The target is the 3-hydroxyacyl-[acyl-carrier-protein] dehydratase FabZ from Rickettsia africae.

Target sequence: MIIDITEIMDWIPHRYPFLLVDRVLKIDPNKSITGIKNVTVNEPQFTGHFPARPVMPGVLMVEAMAQLAAVLVAKSLGSTKNKEVFLMTIENAKFRRIVQPGDTMYIHAVIDQQRANVWKFSSTVTVEGEIAAESKFTAMIKDKT

Starting antibody Fv, numbered sequentially along each chain: VH: QVQLQESGPGLVKPSETLSLTCTVSGFSISNYLLHWVRQAPGKGLEWLGVILTESTKYYNTPFTSRLTISVDTSKNQFSLKLSSVTAADTAVYYCARLSTRSGGHWGQGTLVTVSS VL: EIVLTQSPDFQSVTPKEKVTITCRASQSVENNLHWYQQKPDQSPKLLIKHVSQLVSGIPSRFSGSGSGTDFTLTINSLEAEDAATYYCQQFYTLVATFGQGTKLEIK

In silico complex, binder last:
Amino acid sequence: MIIDITEIMDWIPHRYPFLLVDRVLKIDPNKSITGIKNVTVNEPQFTGHFPARPVMPGVLMVEAMAQLAAVLVAKSLGSTKNKEVFLMTIENAKFRRIVQPGDTMYIHAVIDQQRANVWKFSSTVTVEGEIAAESKFTAMIKDKT
Amino acid sequence: QVQLQESGPGLVKPSETLSLTCTVSGFSISNYLLHWVRQAPGKGLEWLGVILTESTKYYNTPFTSRLTISVDTSKNQFSLKLSSVTAADTAVYYCARLSTRSGGHWGQGTLVTVSS
Amino acid sequence: EIVLTQSPDFQSVTPKEKVTITCRASQSVENNLHWYQQKPDQSPKLLIKHVSQLVSGIPSRFSGSGSGTDFTLTINSLEAEDAATYYCQQFYTLVATFGQGTKLEIK
Repeated sequence: MIIDITEIMDWIPHRYPFLLVDRVLKIDPNKSITGIKNVTVNEPQFTGHFPARPVMPGVLMVEAMAQLAAVLVAKSLGSTKNKEVFLMTIENAKFRRIVQPGDTMYIHAVIDQQRANVWKFSSTVTVEGEIAAESKFTAMIKDKT
Repeated sequence: QVQLQESGPGLVKPSETLSLTCTVSGFSISNYLLHWVRQAPGKGLEWLGVILTESTKYYNTPFTSRLTISVDTSKNQFSLKLSSVTAADTAVYYCARLSTRSGGHWGQGTLVTVSS
Repeated sequence: EIVLTQSPDFQSVTPKEKVTITCRASQSVENNLHWYQQKPDQSPKLLIKHVSQLVSGIPSRFSGSGSGTDFTLTINSLEAEDAATYYCQQFYTLVATFGQGTKLEIK
């Protein structure tokens, strides 16, 4: 195991109820990252999505991809101190299989392009060796001051 | 029904490129991780690599400089190219869908012999 | 890289005996460990998934146990048709790897 949850919280600002990455399994700085999110029935989104049948929202799967990508950016730059990370675009998002409590999401993100403070990614989520989601997205890193 | 079938030349000369195609039916390759695995005569299974999307691929470490796996979703096919082959690359080559939820599915395998 | 080491490499066995095959992982794979059977000139066939879950259609004489780094495939009361090579396989990091195999031969 490369990075546990306590170290992840050192690299990205996300916290309960909006921290959606549990562990990083592999990281290659400036290239790629692989991590997991365990999906459990007691997560707050399942009170409303849906009361009769808990289903992981597709948009939260994309958010998990983006949070994992933010860890990759932080590790690639060596620090995000005094910097903000903003999701700019989400492109070509596809949700191929339902994800539900009891599933472990395996999340992979790859840097497609980096120009100045703008980073483009391709990402997938798999469950038990089957593709559940894929997306491309762009993030911008800005100085706070 | 889920089916995978390997095709390509059975004989390849040393130093040339081994090229194989896996044609699948009964499922969309866009929904699954697709693997290449080989087995030298009398030897065990050796995992070669996996493709998730055209931009996301993982190769077994010894093959990273010689192996290319690609997908053509319009033809429901994925392919393998292994460059600079030697006799050590003689093997039965399998394409496989290794999903544990829906069970593992393998092609029948195709023997590729590397010989002068 | 996760390496899977099986033991034994080869075993000659008598029908109706109990057979045990072990698989050791170089690091924890939790429960992401699976067992395949391969008969001569055939493709591998999944027997057991996630350590101990028997695949539909597989005889109940096959069982699996273990966790983390140490795993066992057991065949209770071996039958002649079980002569094959057996592989453990892991999937923990999206990279599949196989053990080197255990060949079972009937006396």

All structures and binding changes here are computer predictions, not laboratory measurements.

Q: Heavy Tyr58 hydrogen-bonds to target Thr34 and His108, and light Glu30 forms a salt bridge with target Arg23. What do heavy Tyr58Phe and light Glu30Gly do together?

A: The predicted effect is probably negative, so the starting design remains the reference, the best so far and the base for further edits. The mutant cannot be placed reliably on the target. Losing both polar groups may be responsible.

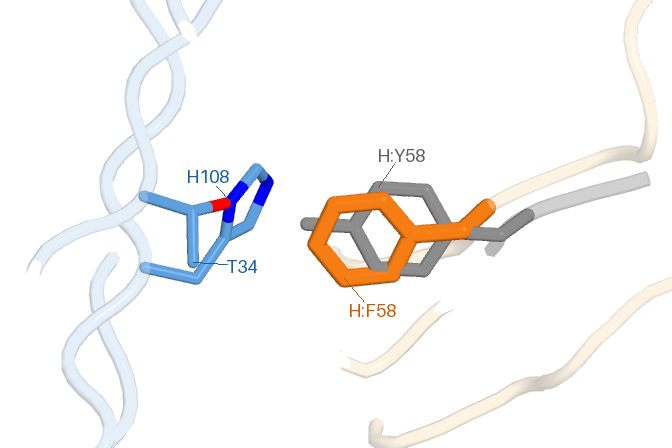
Heavy Tyr58Phe with target Thr34 and His108, showing the old side chain in gray, the new in orange and the target's residues in blue. In every panel, a dashed line is a polar contact in that particular model; a bond that most other predictions lack is treated as absent in the text.

Q: Heavy Asn31, heavy Ser99 and light Tyr92 hydrogen-bond to target Arg96, Glu130 and Arg23, respectively. What if heavy Asn31Ser, Tyr58Phe and Ser99Val accompany light Tyr92Ile?

A: Predicted binding is about the same, and the reference stays. Those bonds disappear, but heavy Ser31 keeps a backbone bond to target Ile131, and heavy Phe58 meets target Val110. New packing by heavy Thr53 and Thr56 may offset the losses.

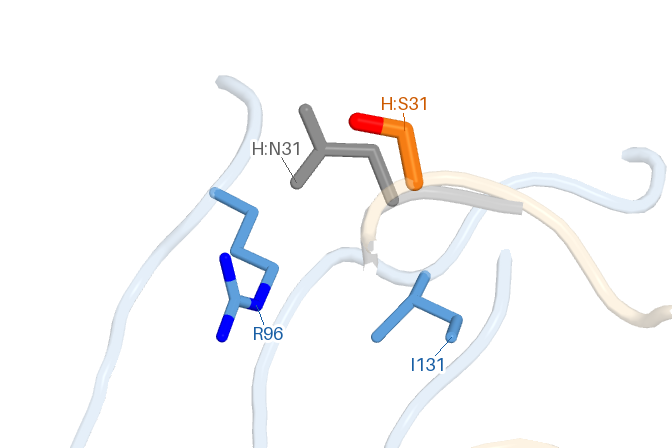
Heavy Asn31Ser with target Arg96 and Ile131.

Q: In CDR-L3, light Thr93 has no steady contact and light Leu94 rests on target Tyr106. How do light Thr93Pro and Leu94Phe fare alongside heavy Asn31Asp and Tyr58Phe?

A: This mutant is predicted to bind far better and becomes the reference. Heavy Asp31 forms a salt bridge with target Arg96, and heavy Phe58 lies against target His108. Light Pro93 covers target Leu25, Thr34 and Tyr106, while light Phe94 spans target Thr34, Tyr106, His108 and Thr126. Broader packing across the strands and the charge pair plausibly help, though no edit can be credited alone.

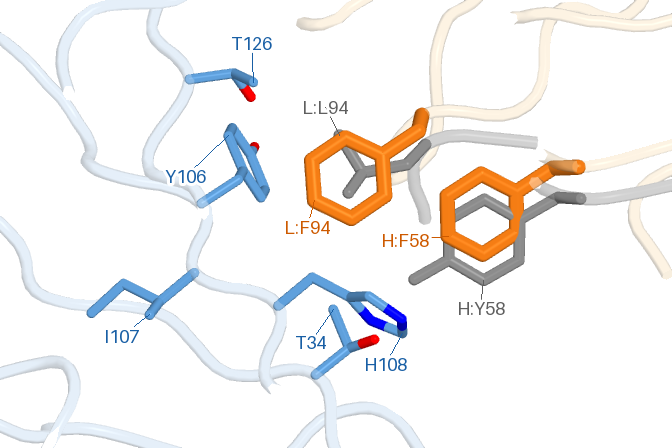
Light Leu94Phe and heavy Tyr58Phe with target Thr34, Tyr106, His108 and Thr126.

Q: Heavy Thr56 in CDR-H2 grazes target His108, which light Phe94 also contacts. What follows from heavy Thr56Ile with light Phe94Gly?

A: The pair is predicted to bind worse and is dropped. Heavy Ile56 packs widely, including on target Val110 and Thr124, but light Gly94 has little contact left. Losing the ring, or loosening the loop with glycine, may outweigh the gain.

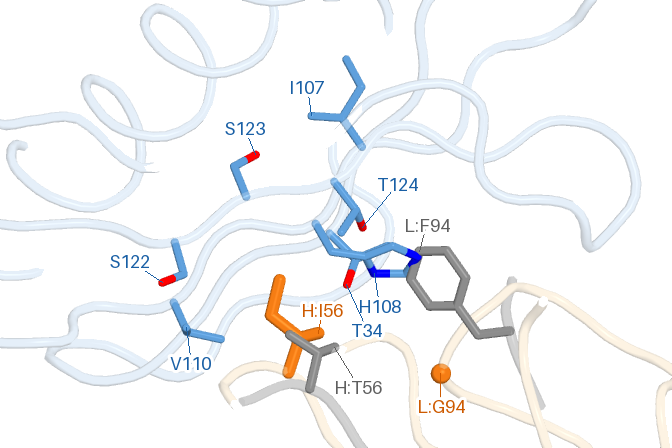
Heavy Thr56Ile and light Phe94Gly with target Thr34, His108, Val110 and Thr124.

Q: Heavy Asp31 and Arg101 form salt bridges with target Arg96 and Asp103, heavy Ser99 bonds to target Glu130, and light Phe94 covers the strands. What about heavy Asp31Ser, Ser99Val and Arg101Ser with light Phe94Leu?

A: The predicted effect is neutral, leaving the reference unchanged. Both bridges go, and light Leu94 only brushes the target. Heavy Ser101 bonds to target Glu130 and light Lys49 pairs with target Glu128, which may compensate.

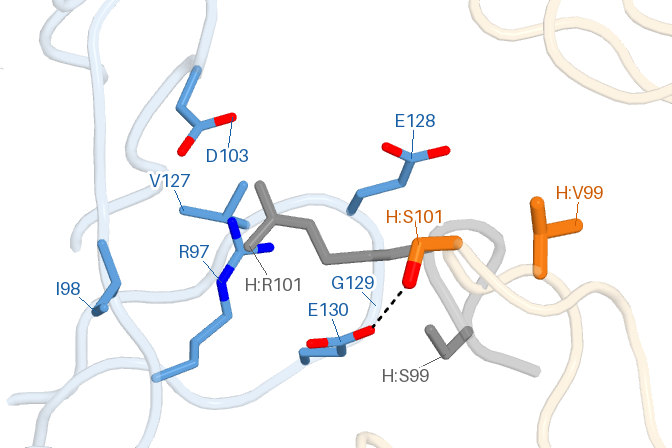
Heavy Arg101Ser and Ser99Val with target Asp103, Glu128, Gly129 and Glu130.

Q: Heavy Leu52 sits against target Thr124, and light Asn32 hydrogen-bonds to target Tyr106. How do heavy Leu52Val and light Asn32Leu perform?

A: They have a negative predicted effect and are not kept. Heavy Val52 still contacts target Thr124 and adds Ile131, whereas light Leu32 scarcely reaches target Tyr106. Leucine's inability to replace the hydrogen bond is a possible cause, but the edits are not separated.

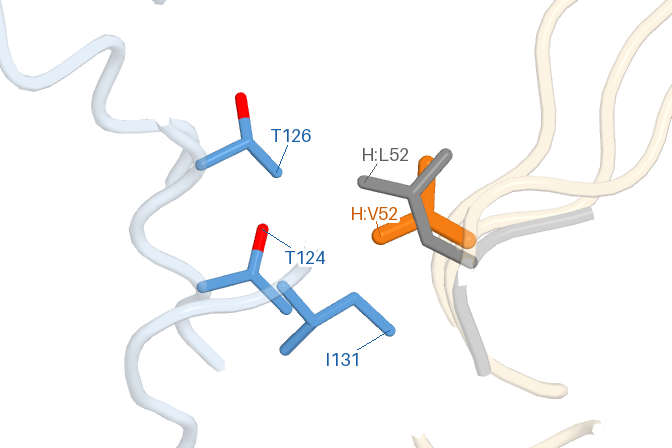
Heavy Leu52Val with target Thr124, Thr126 and Ile131.

Q: Heavy Ser102 in CDR-H3 hydrogen-bonds to target Glu130 through both backbone and side chain. What does heavy Ser102Arg do?

A: Predicted binding hardly moves, so serine stays. Arginine packs against target Glu130 and forms a salt bridge, apparently an even trade for the hydrogen bonds.

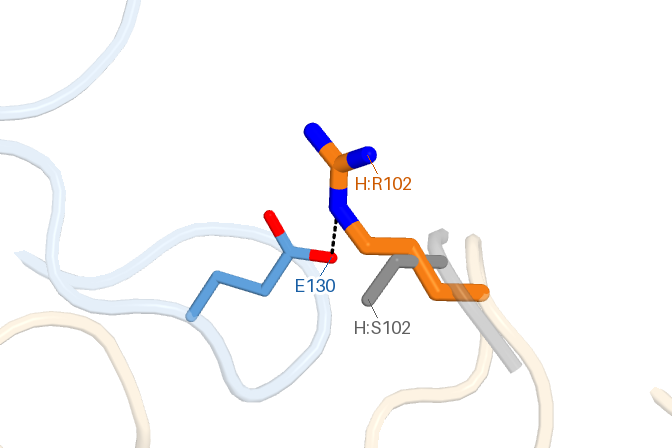
Heavy Ser102Arg with target Glu130.

Q: Heavy Asp31 engages target Arg96 and Ile131, heavy Tyr32 rests on target Glu130, heavy Ser55 skims target Ser122, and heavy Arg101 contacts target Asp103 and Glu128. What comes of heavy Asp31Gln, Tyr32Ile, Ser55Tyr and Arg101Tyr?

A: The mutant is predicted to bind slightly worse, and the reference holds. Heavy Tyr55 meets target Lys136 and heavy Tyr101 bonds to target Arg97, but heavy Gln31 and Ile32 make only faint contact. The lost CDR-H1 salt bridge and backbone bond may cost more than the tyrosines return.

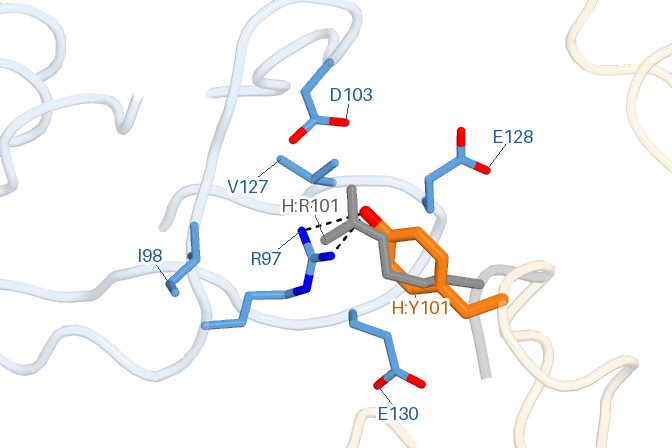
Heavy Arg101Tyr with target Arg97, Asp103, Glu128 and Glu130.

Q: Light Tyr92 leans on target Leu25. What happens when light Tyr92Phe removes its hydroxyl?

A: There is little predicted change, and tyrosine is retained. Phenylalanine packs against target Leu25 and Tyr106, suggesting that the hydroxyl is dispensable.

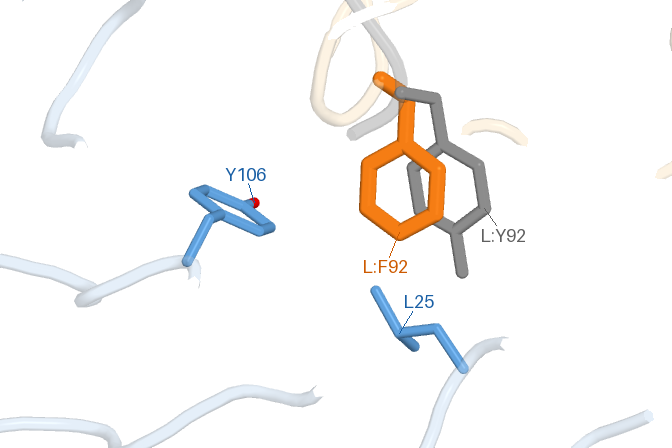
Light Tyr92Phe with target Leu25 and Tyr106.

Q: Heavy Leu33 in CDR-H1 touches target Thr126, Gly129, Glu130 and Ile131. How does heavy Leu33Met compare?

A: It is predicted to bind better and becomes the reference. Methionine keeps only target Thr126 and Gly129, while heavy Ser55 gains a hydrogen bond to target Lys136. A flexible, unbranched side chain may fit more easily beside this target loop, though the contacts do not clearly explain the gain.

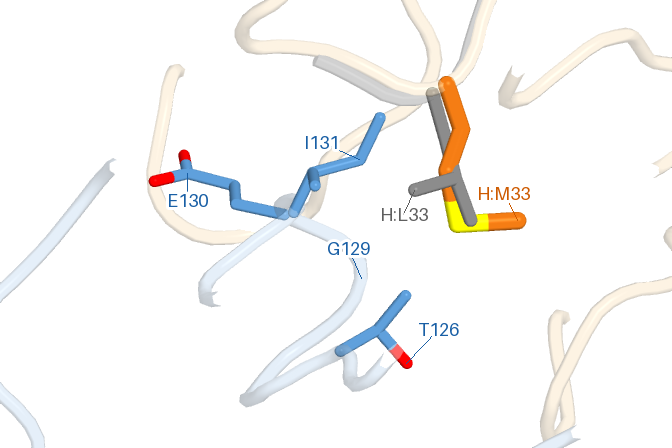
Heavy Leu33Met with target Thr126, Gly129, Glu130 and Ile131.

Q: Heavy Ser99 packs against and hydrogen-bonds to target Glu130. What is the effect of heavy Ser99Gln?

A: The predicted effect is neutral, and the edit is left out. Glutamine merely grazes target Glu128 and Gly129, so the serine's bond seems to matter little, consistent with the earlier valine mutants.

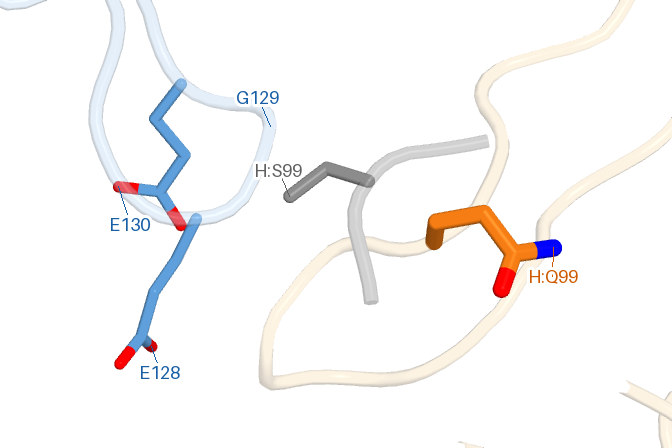
Heavy Ser99Gln with target Glu128, Gly129 and Glu130.

Q: Heavy Phe58 in CDR-H2 lies against target His108. What does heavy Phe58Lys bring?

A: This mutant is predicted to bind far worse, so phenylalanine stays. Lysine hardly contacts the histidine, heavy Asp31 loses its backbone bond to target Ile131, and heavy Leu52 leaves target Thr124. The ring probably helps seat the heavy chain in a way a flexible, charged side chain cannot.

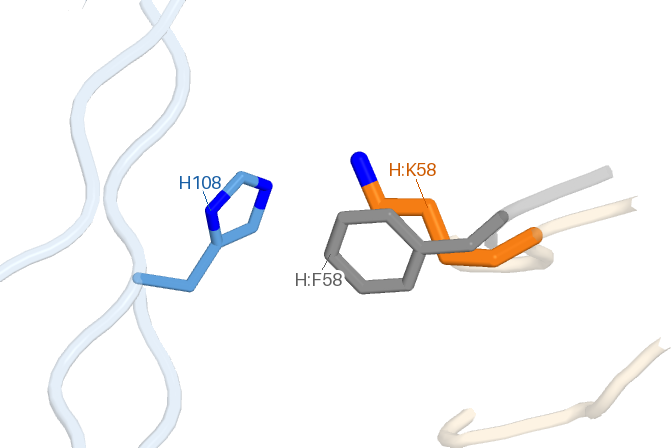
Heavy Phe58Lys with target His108.

Q: In the current reference, light Tyr92 rests on target Tyr106 and heavy Phe58 on target His108. What results from heavy Phe58Asn plus light Tyr92Leu?

A: The predicted effect is strongly negative, and neither edit is kept. No dependable arrangement emerges from which to read contacts. Losing the heavy-chain ring would fit the lysine result, although the light edit may contribute.

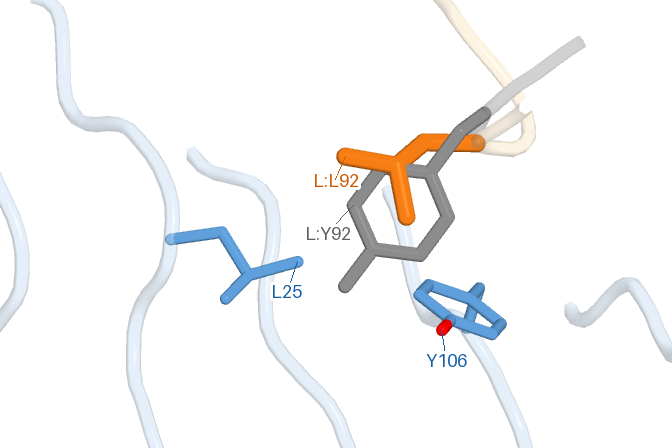
Light Tyr92Leu with target Leu25 and Tyr106.

Q: Heavy Thr56 now packs against target His108, while heavy Arg101 pairs with target Glu128 and lies near target Arg97. How do heavy Thr56Asn and Arg101Val fare?

A: The predicted effect is positive, and both enter the reference. Heavy Asn56 retains target His108 and hydrogen-bonds to the backbone and side chain of target Thr124. Heavy Val101 packs against target Glu128. The new bonds, relief of repulsion between the arginines, or both may explain the gain.

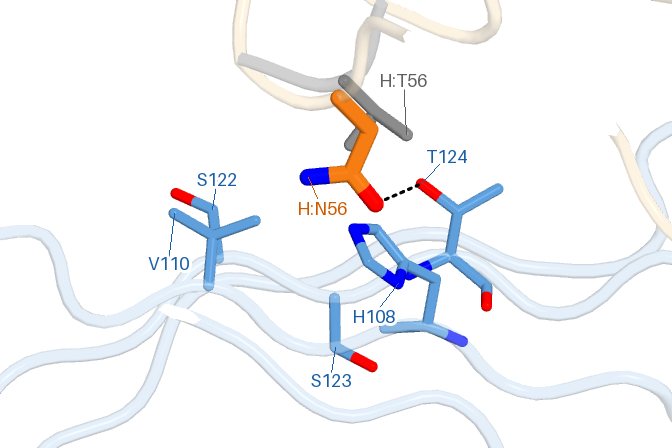
Heavy Thr56Asn with target His108, Val110, Ser122 and Thr124.

This mutant is the best overall, carrying heavy Asn31Asp, Leu33Met, Thr56Asn, Tyr58Phe and Arg101Val with light Thr93Pro and Leu94Phe. It is predicted to bind far better than the start, with moderate confidence in the modelled interface.

Final design: VH: QVQLQESGPGLVKPSETLSLTCTVSGFSISDYMLHWVRQAPGKGLEWLGVILTESNKFYNTPFTSRLTISVDTSKNQFSLKLSSVTAADTAVYYCARLSTVSGGHWGQGTLVTVSS VL: EIVLTQSPDFQSVTPKEKVTITCRASQSVENNLHWYQQKPDQSPKLLIKHVSQLVSGIPSRFSGSGSGTDFTLTINSLEAEDAATYYCQQFYPFVATFGQGTKLEIK

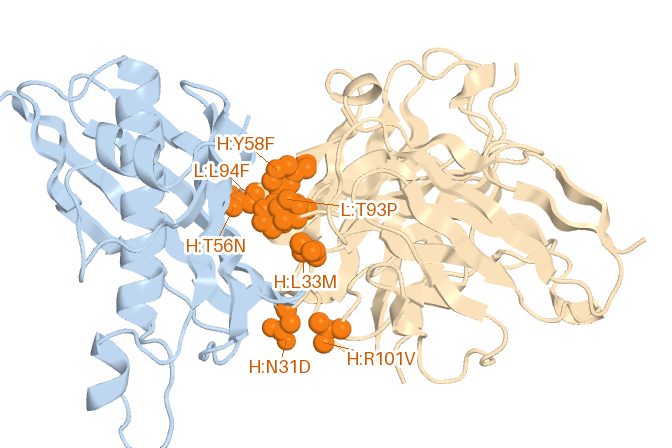
The whole final complex, with the target pale blue, the binder pale orange and side chains that differ from the start as orange spheres.

Against this target, the predictions favor rings over the strand surface around target Tyr106 and His108: phenylalanine at heavy 58, tyrosine or phenylalanine at light 92 and, on evidence from combined edits, light Pro93 and Phe94. They prefer methionine to leucine at heavy 33, beside target Thr126 and Gly129. Combined edits also support heavy Asp31 facing target Arg96, heavy Asn56 bonding to target Thr124, and uncharged heavy Val101 against target Glu128. Heavy 99 and 102 appear tolerant.

The predictions most clearly disfavor replacing the ring at heavy 58. Less certainly, they argue against glycine at light 94 and against giving up the hydrogen bond from light Asn32 to target Tyr106.